# A nanobody against the toxin RelE

Target, the addiction module toxin RelE from Bacteria candidate phyla: MKFIYTKGFQKSFEKLSPKQQSQVENTLKKFALDPLNIMLKNHALHGKLTGFRAIKAANDLRIVFREEQGYIFVVLINVGTHNQIY

Starting nanobody (VHH): QVQLQESGGGLVQAGGSLRLSCAASGRTSPLLAMGWFRQAPGKEREFVAAVVWILSETYNADSVKGRFTISRDNAKNTVSLQMNSLKPEDTAVYYCAAREGGDVPESEPDYWGQGTQVTVSS

This is the structural model for those sequences.
């Protein structure tokens, strides 16, 4: 699995606290090992975010992404709280 | 604006080693990745190595794999390139590069250093 970090994702990631950044990094490690791990709550998004998916990094922290070629490539779109994402 | 400053270039005999360093300064905008490109006389600039700050992912060109090691220094926005088993064909101007996002190493970097000469004599 290869991550592609959009400028939008990087900008949002930098605004996170050090703890939240660590939670995101730990989540991405788990995602790379098993993108369908049930604890990640990997699910499709709808509405204006149709075509993207999300995983749970912490209780109120989500990572928005698009997968390609069966998770060979993962384009990281955004990261943030529920209110920041939805 | 980010400024990139390379150091550590010079003349070395084949089989020898050099260590390049690059420091980013200026605005504190978050950098995603830093790395190295090189350009030999009469050739196109080519990718050498990069490190991504998130997850500390590293990339190396096939031509330098096993000989060059990129590492992130303890200070944020600083990278080093350890170059071992140097060959005359490694002779080039080495450019530090940085980016705020994109597909590493495929996408064009956002910022470039001025370059440092590395010369490997036979």
């Amino acid at each position: 699995m290869k991550f592609i970090y959009t400028k939008g994702f990087q900008k949002s990631f930098e605004k996170l606290s050090p703890k939240q950044q660590s939670q995101v990094e730990n989540t991405l490690k788990k995602f790379a090992l098993d993108p369908l791990n049930i604890m990640l709550k990997n699910h499709a998004l709808h509405g204006k975010l149709t075509g993207f998916r999300a995983i749970k990094a912490a209780n109120d922290l989500r990572i928005v992404f698009r997968e390609e070629q069966g998770y060979i490539f993962v384009v990281l779109i955004n990261v943030g709280t529920h209110n920041q994402i939805y | 604006q980010v400024q990139l400053q390379e150091s550590g270039g010079g003349l070395v005999q084949a089989g020898g080693s050099l260590r390049l360093s690059c420091a980013a300064s200026g605005r504190t905008s978050p950098l995603l990745a830093m790395g190295w490109f090189r350009q030999a006389p009469g050739k196109e600039r080519e990718f050498v190595a990069a490190v991504v700050w998130i997850l500390s992912e590293t990339y190396n060109a096939d031509s330098v794999k096993g000989r060059f090691t990129i590492s992130r220094d303890n200070a944020k926005n600083t990278v080093s390139l350890q170059m071992n088993s140097l060959k005359p064909e490694d002779t080039a101007v080495y450019y530090c590069a940085a980016r705020e996002g994109g597909d590493v190493p495929e996408s064009e970097p956002d910022y470039w250093g001025q370059g440092t000469q590395v010369t490997v004599s036979s």

The site combined a target strand, Lys2 to Tyr5, with helical residues including Lys7, Gln10, Glu14, Glu25, Leu28, Lys29 and Ala32. The nanobody's CDR3 ran along the strand, its Gly102 making a backbone hydrogen bond with target Tyr5. CDR1 lay near target Gln10 and Glu14, and CDR2 reached toward Phe3 and Leu28. Numbering is sequential along each chain, not an antibody scheme.

All structures and outcomes here come from computation, not measurement. Each trial was compared with the template, the best design up to that point.

## The loops around target Tyr5, Gln10 and Glu14

In the first trial, W53K increased predicted affinity. In CDR2, Trp53 had made no steady contact, whereas Lys53 packed against target Glu14 and formed a salt bridge with it, although binder Pro30 lost its packing there. Placing a positive charge near the acid probably helped. The variant became the template.

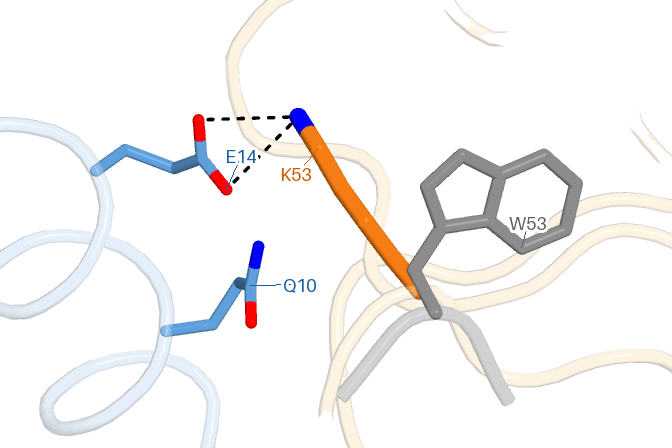
W53K beside target Gln10 and Glu14, with the old side chain gray, the new one orange and target residues blue. Here and below, any dashes link polar atoms that lie close in one sampled model; only those that persist from model to model count as bonds in the text.

L32I severely undermined the modelled interaction and was dropped. In CDR1, Leu32 had packed against target Tyr5 and Gln10, but the variant had no reliable pose. Isoleucine branches closer to the backbone, which may have fitted poorly in this template.

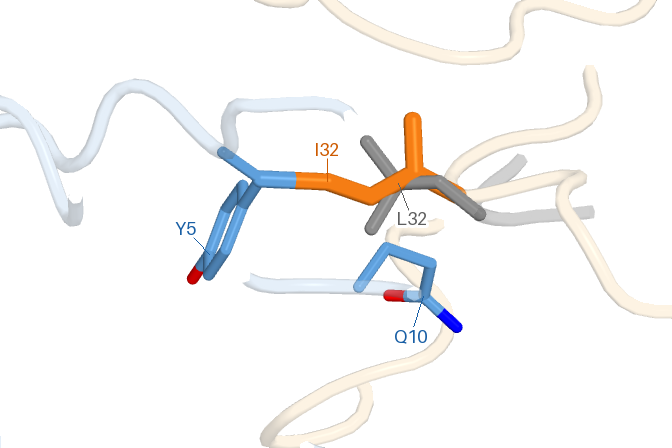
L32I with target Tyr5 and Gln10.

R99W/E100R/G101A, in CDR3, gave a stronger predicted binder and was carried forward. Position 99 made no steady contact before or after. Glu100 had packed against target Lys7, whereas Arg100 made a backbone hydrogen bond to Gln10. Ala101 took up the packing on Lys7, which Gly101 had only grazed. The gain came despite the loss of binder Leu31's hydrogen bond to Gln10 and the salt bridges of binder Lys53 and Asp110, and no single edit could be credited.

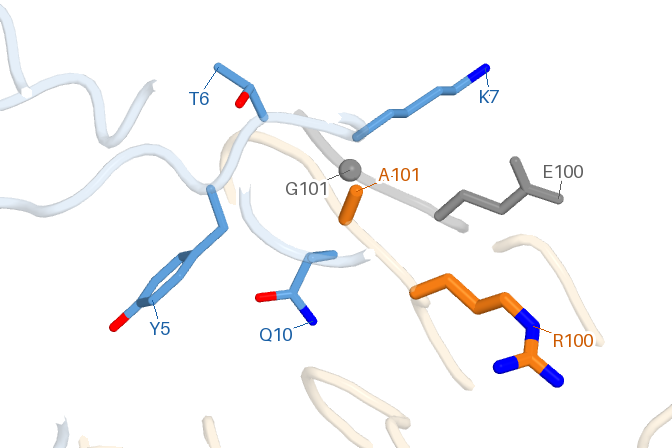
E100R and G101A near target Tyr5, Lys7 and Gln10.

## CDR2 and its neighbours along the target strand

With S29R/L55E/V104Q, the template's predicted binding weakened greatly. Binder Ser29 had only brushed target Glu14, Leu55 had packed against Phe3, Leu28 and Lys29, and Val104 had made a backbone hydrogen bond to Lys2. The variant gave no dependable pose and was discarded. A charge on that largely nonpolar patch was one possible cause.

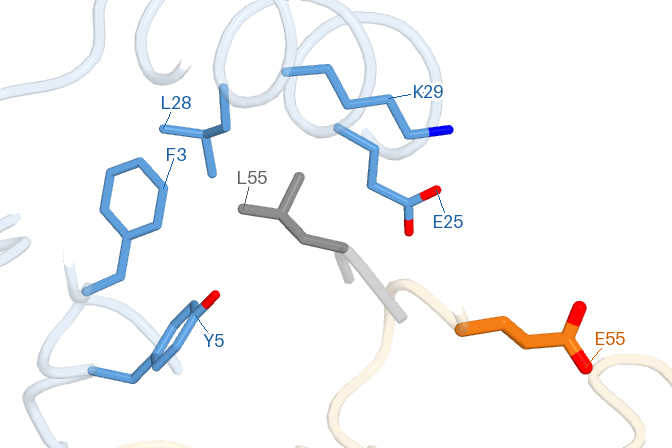
L55E, laid onto the earlier pose, with target Phe3, Leu28 and Lys29.

Predicted affinity for S29H/V52I/L55D fell sharply, and the template stayed. Again no trustworthy pose emerged. Besides altering Ser29 and putting an acid at position 55, this variant enlarged binder Val52, which had packed against target Tyr5. The effects could not be separated.

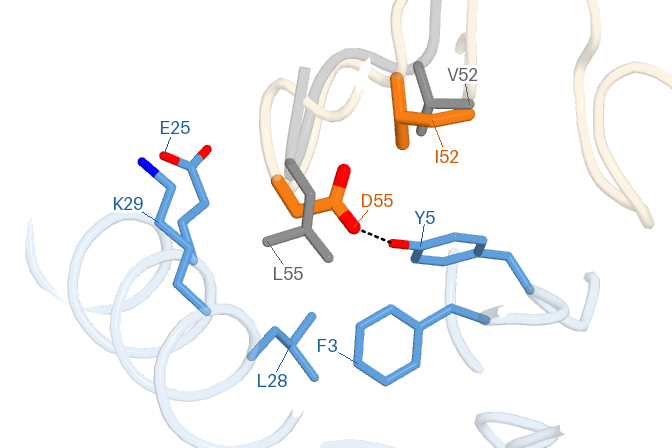
V52I and L55D near target Phe3, Tyr5, Leu28 and Lys29.

Y59F was expected to keep roughly the template's affinity. Binder Phe59 packed against target Lys2 just as Tyr59 had, suggesting that the hydroxyl added little. Tyrosine was retained.

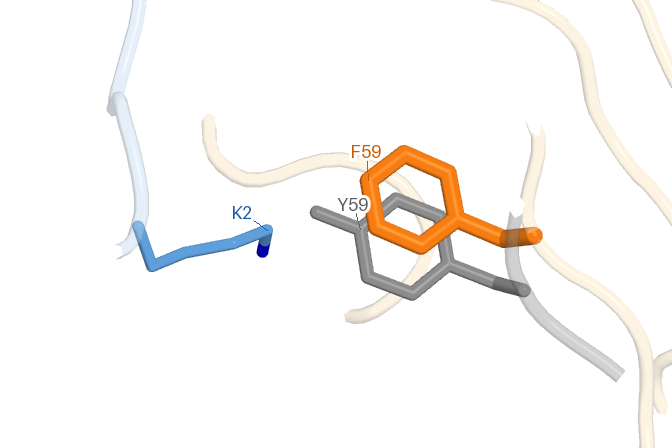
Y59F beside target Lys2.

The L32F variant's computed affinity decreased greatly, and it was set aside. Binder Phe32 still packed against target Tyr5 but lost leucine's contact with Gln10. That loss may not be the whole explanation, since a rigid ring could also be awkward in a space suited to a smaller aliphatic group.

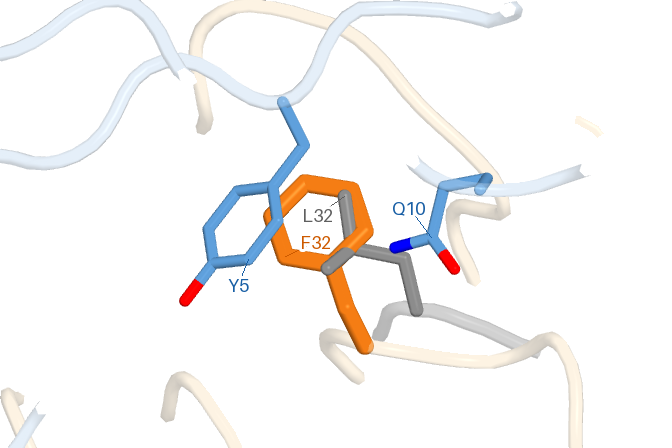
L32F with target Tyr5 and Gln10.

L55G weakened the predicted interaction and was not kept. Binder Leu55 had covered target Phe3, Leu28 and Lys29, while glycine made no steady contact. Removing the side chain presumably gave up useful hydrophobic burial.

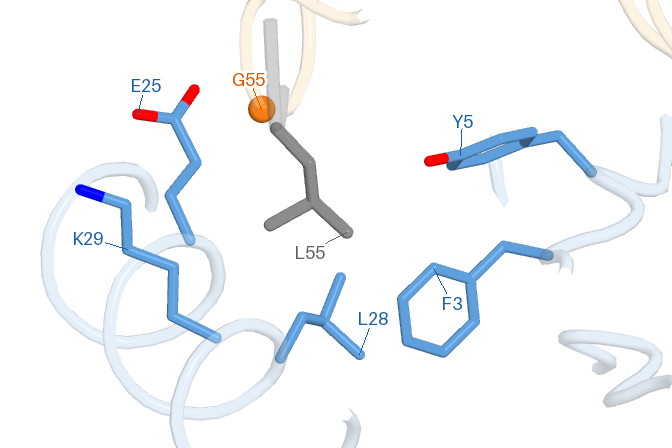
L55G near target Phe3, Leu28 and Lys29.

L32I, tried again on the current template, made a stronger predicted binder and was adopted. Ile32 kept the packing on target Tyr5 but not Gln10. Elsewhere, binder Lys53 gained a salt bridge with target Glu25, Arg100 gained one with Glu14, and Leu55 reached target Ala32. Binder Val52 and Ile54 left Tyr5, and Leu55 left Leu28.

The new charge pairs may have outweighed the lost packing. Only R99W/E100R/G101A distinguished this template from the one on which L32I had fared so badly, so an edit's predicted effect could depend on another loop.

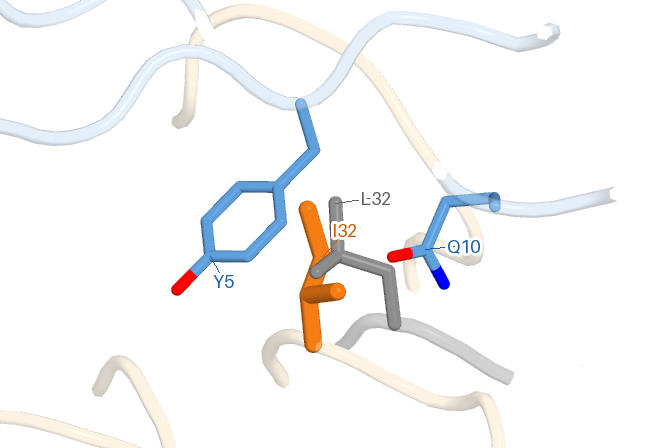
L32I, on the template with the edited CDR3, beside target Tyr5 and Gln10.

With D103Y, the binder was predicted to hold the target far less tightly. In CDR3, Asp103 had formed a salt bridge with target Lys2 and packed against Ile4, and tyrosine kept only the packing. Binder Arg100 also lost its bridge to Glu14. Renewed packing by binder Ile32 on Gln10, and by Val52 and Ile54 on Tyr5, did not compensate, suggesting that the charge pairs mattered more. Asp103 stayed.

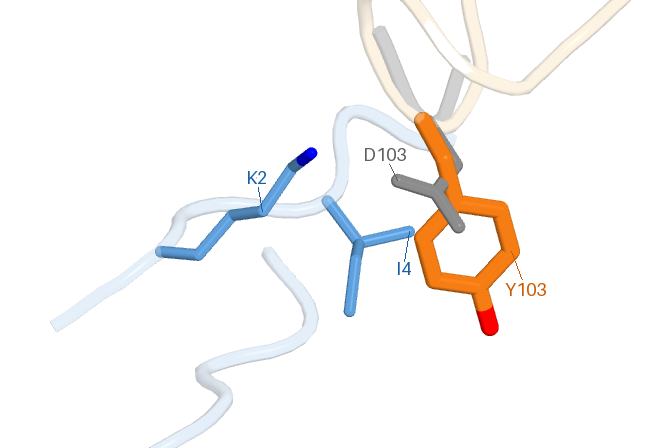
D103Y with target Lys2 and Ile4.

Predicted affinity went up with V52T, which joined the template. Neither valine nor the similarly shaped, more polar threonine contacted the target steadily in this setting. Nearby binder Ile54, however, gained packing on target Leu28 and Lys29, so the benefit may have come indirectly, through the position of CDR2.

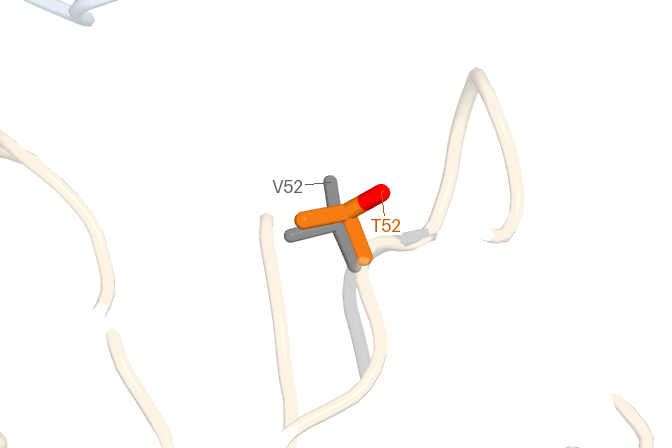
V52T, with no target residue close enough to be drawn.

## CDR3 beside target Lys2, Lys7 and Gln10

S56R/R100D/A101G was predicted to lose much of the template's affinity and was rejected. Binder position 56 made no steady contact either way. Asp100 gave up arginine's backbone hydrogen bond to target Gln10 and salt bridge with Glu14, merely grazing Lys7. Gly101 lost alanine's packing on Lys7 and only brushed Tyr5.

The pose shifted. Binder Arg27 and Lys53 lost salt bridges with target Glu14 and Glu25, while Ile32, Ile54 and Leu55 found other packing. Reversing the charge near Glu14 plausibly contributed to the drop.

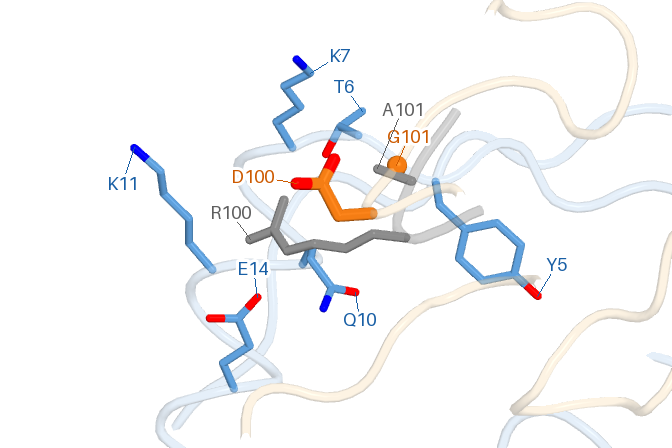
R100D and A101G near target Lys7, Gln10 and Glu14.

A101G alone decreased predicted affinity, so alanine remained. Glycine again lost the packing on target Lys7. Binder Pro30 and Arg100 lost backbone hydrogen bonds to Gln10, and Arg27 its bridge to Glu14, although some new contacts formed, including a hydrogen bond from binder Ser29 to target Gln21. Alanine's methyl group probably both supplied packing and restrained the loop. The milder loss implied that S56R, R100D or both had added to the preceding one.

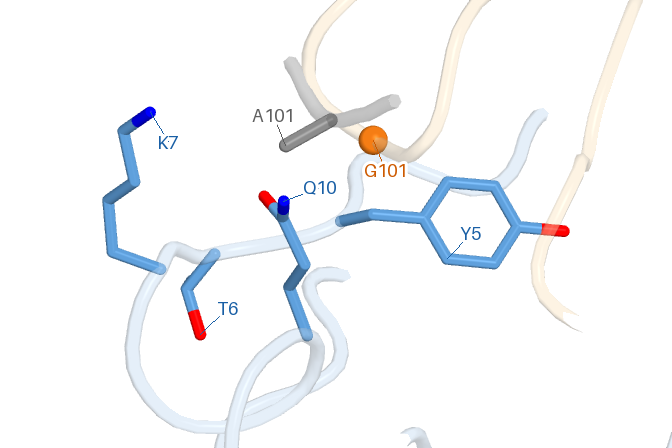
A101G with target Tyr5, Lys7 and Gln10.

A101P badly undermined the modelled interaction and was abandoned. Binder Ala101 had rested against target Lys7, but the proline variant could not be placed with confidence. Proline restricts the backbone and lacks an amide hydrogen, which may have been disruptive next to Gly102 and its bond to the target strand.

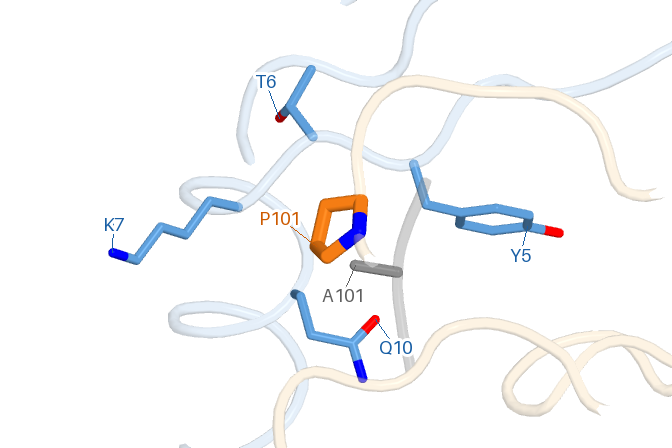
A101P near target Tyr5, Thr6, Lys7 and Gln10.

The P105W variant was a much weaker predicted binder than the template, which was kept. Neither residue made steady target contact, yet binder Asp103 lost its packing on target Ile4, and Val104 its backbone hydrogen bond to Lys2. Proline may have held this stretch in shape, or tryptophan's bulk may have displaced it.

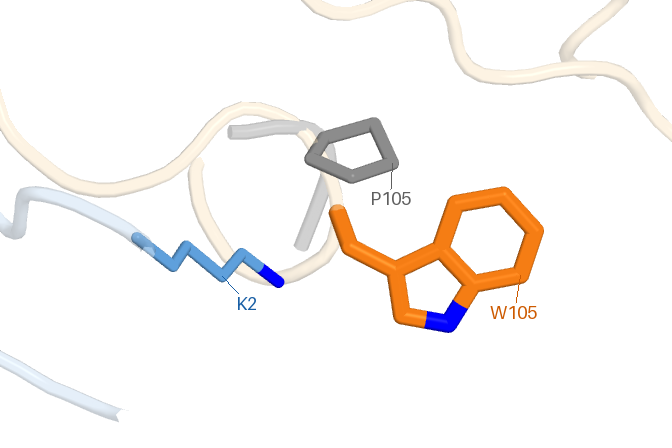
P105W near target Lys2.

## The patch at target Phe3 and Ala32

With L55E alone, the binder appeared in the model to bind less tightly. Leu55 had packed against target Phe3 and Ala32. Glutamate lost Ala32 but kept Phe3, and hydrogen-bonded to the Phe3 backbone and to Tyr5, while binder Ile54 also reached Phe3. These gains probably did not repay the cost of stripping water from a charged group, and leucine stayed.

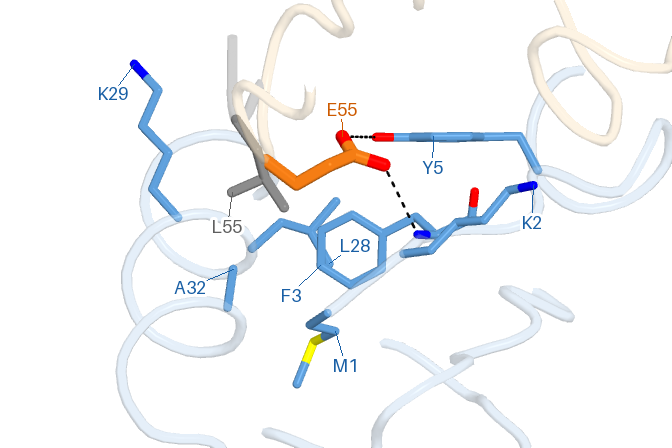
L55E with target Phe3, Tyr5 and Ala32.

Predicted affinity for L55Y went down, leaving the template unchanged. Binder Tyr55 kept leucine's contact with target Ala32 but lost Phe3, and binder Ala101 came off Lys7. The larger, flat ring seemed to fit this patch less well.

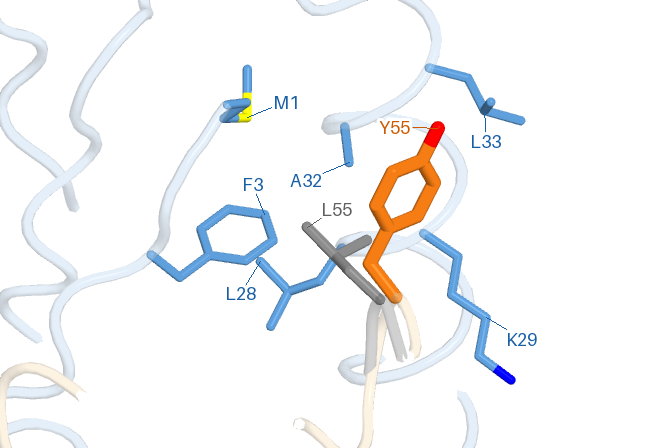
L55Y near target Phe3, Leu28 and Ala32.

## What the target wants from a binder

The best design carried L32I/V52T/W53K/R99W/E100R/G101A. It had a confidently modelled interface and far better predicted binding than the start.

Final sequence: QVQLQESGGGLVQAGGSLRLSCAASGRTSPLIAMGWFRQAPGKEREFVAAVTKILSETYNADSVKGRFTISRDNAKNTVSLQMNSLKPEDTAVYYCAAWRAGDVPESEPDYWGQGTQVTVSS

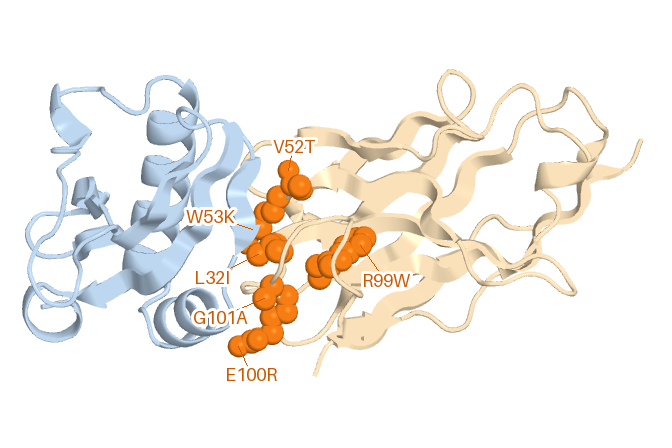
The final complex, with the target pale blue, the binder pale orange and the side chains that differ from the start as orange spheres.

The predictions favored a CDR3 lying along the target strand, with backbone hydrogen bonds from binder Gly102 to target Tyr5 and from Val104 to Lys2. They also favored complementary charges: binder Asp103 against target Lys2, Arg27 and Arg100 against Glu14, and Lys53 against Glu25.

For packing, they favored modest aliphatic side chains: binder Leu55 on target Phe3 and Ala32, Ile54 on Leu28 and Lys29, Ala101 on Lys7, and Ile32 on Tyr5, the last preferred to leucine only after CDR3 had changed. Binder Thr52 and Pro105 seemed to help indirectly, and position 59 accepted tyrosine or phenylalanine.

In the binder, the predictions argued against phenylalanine at 32; glycine, glutamate or tyrosine at 55; glycine or proline at 101; tyrosine in place of the acid at 103; and tryptophan at 105.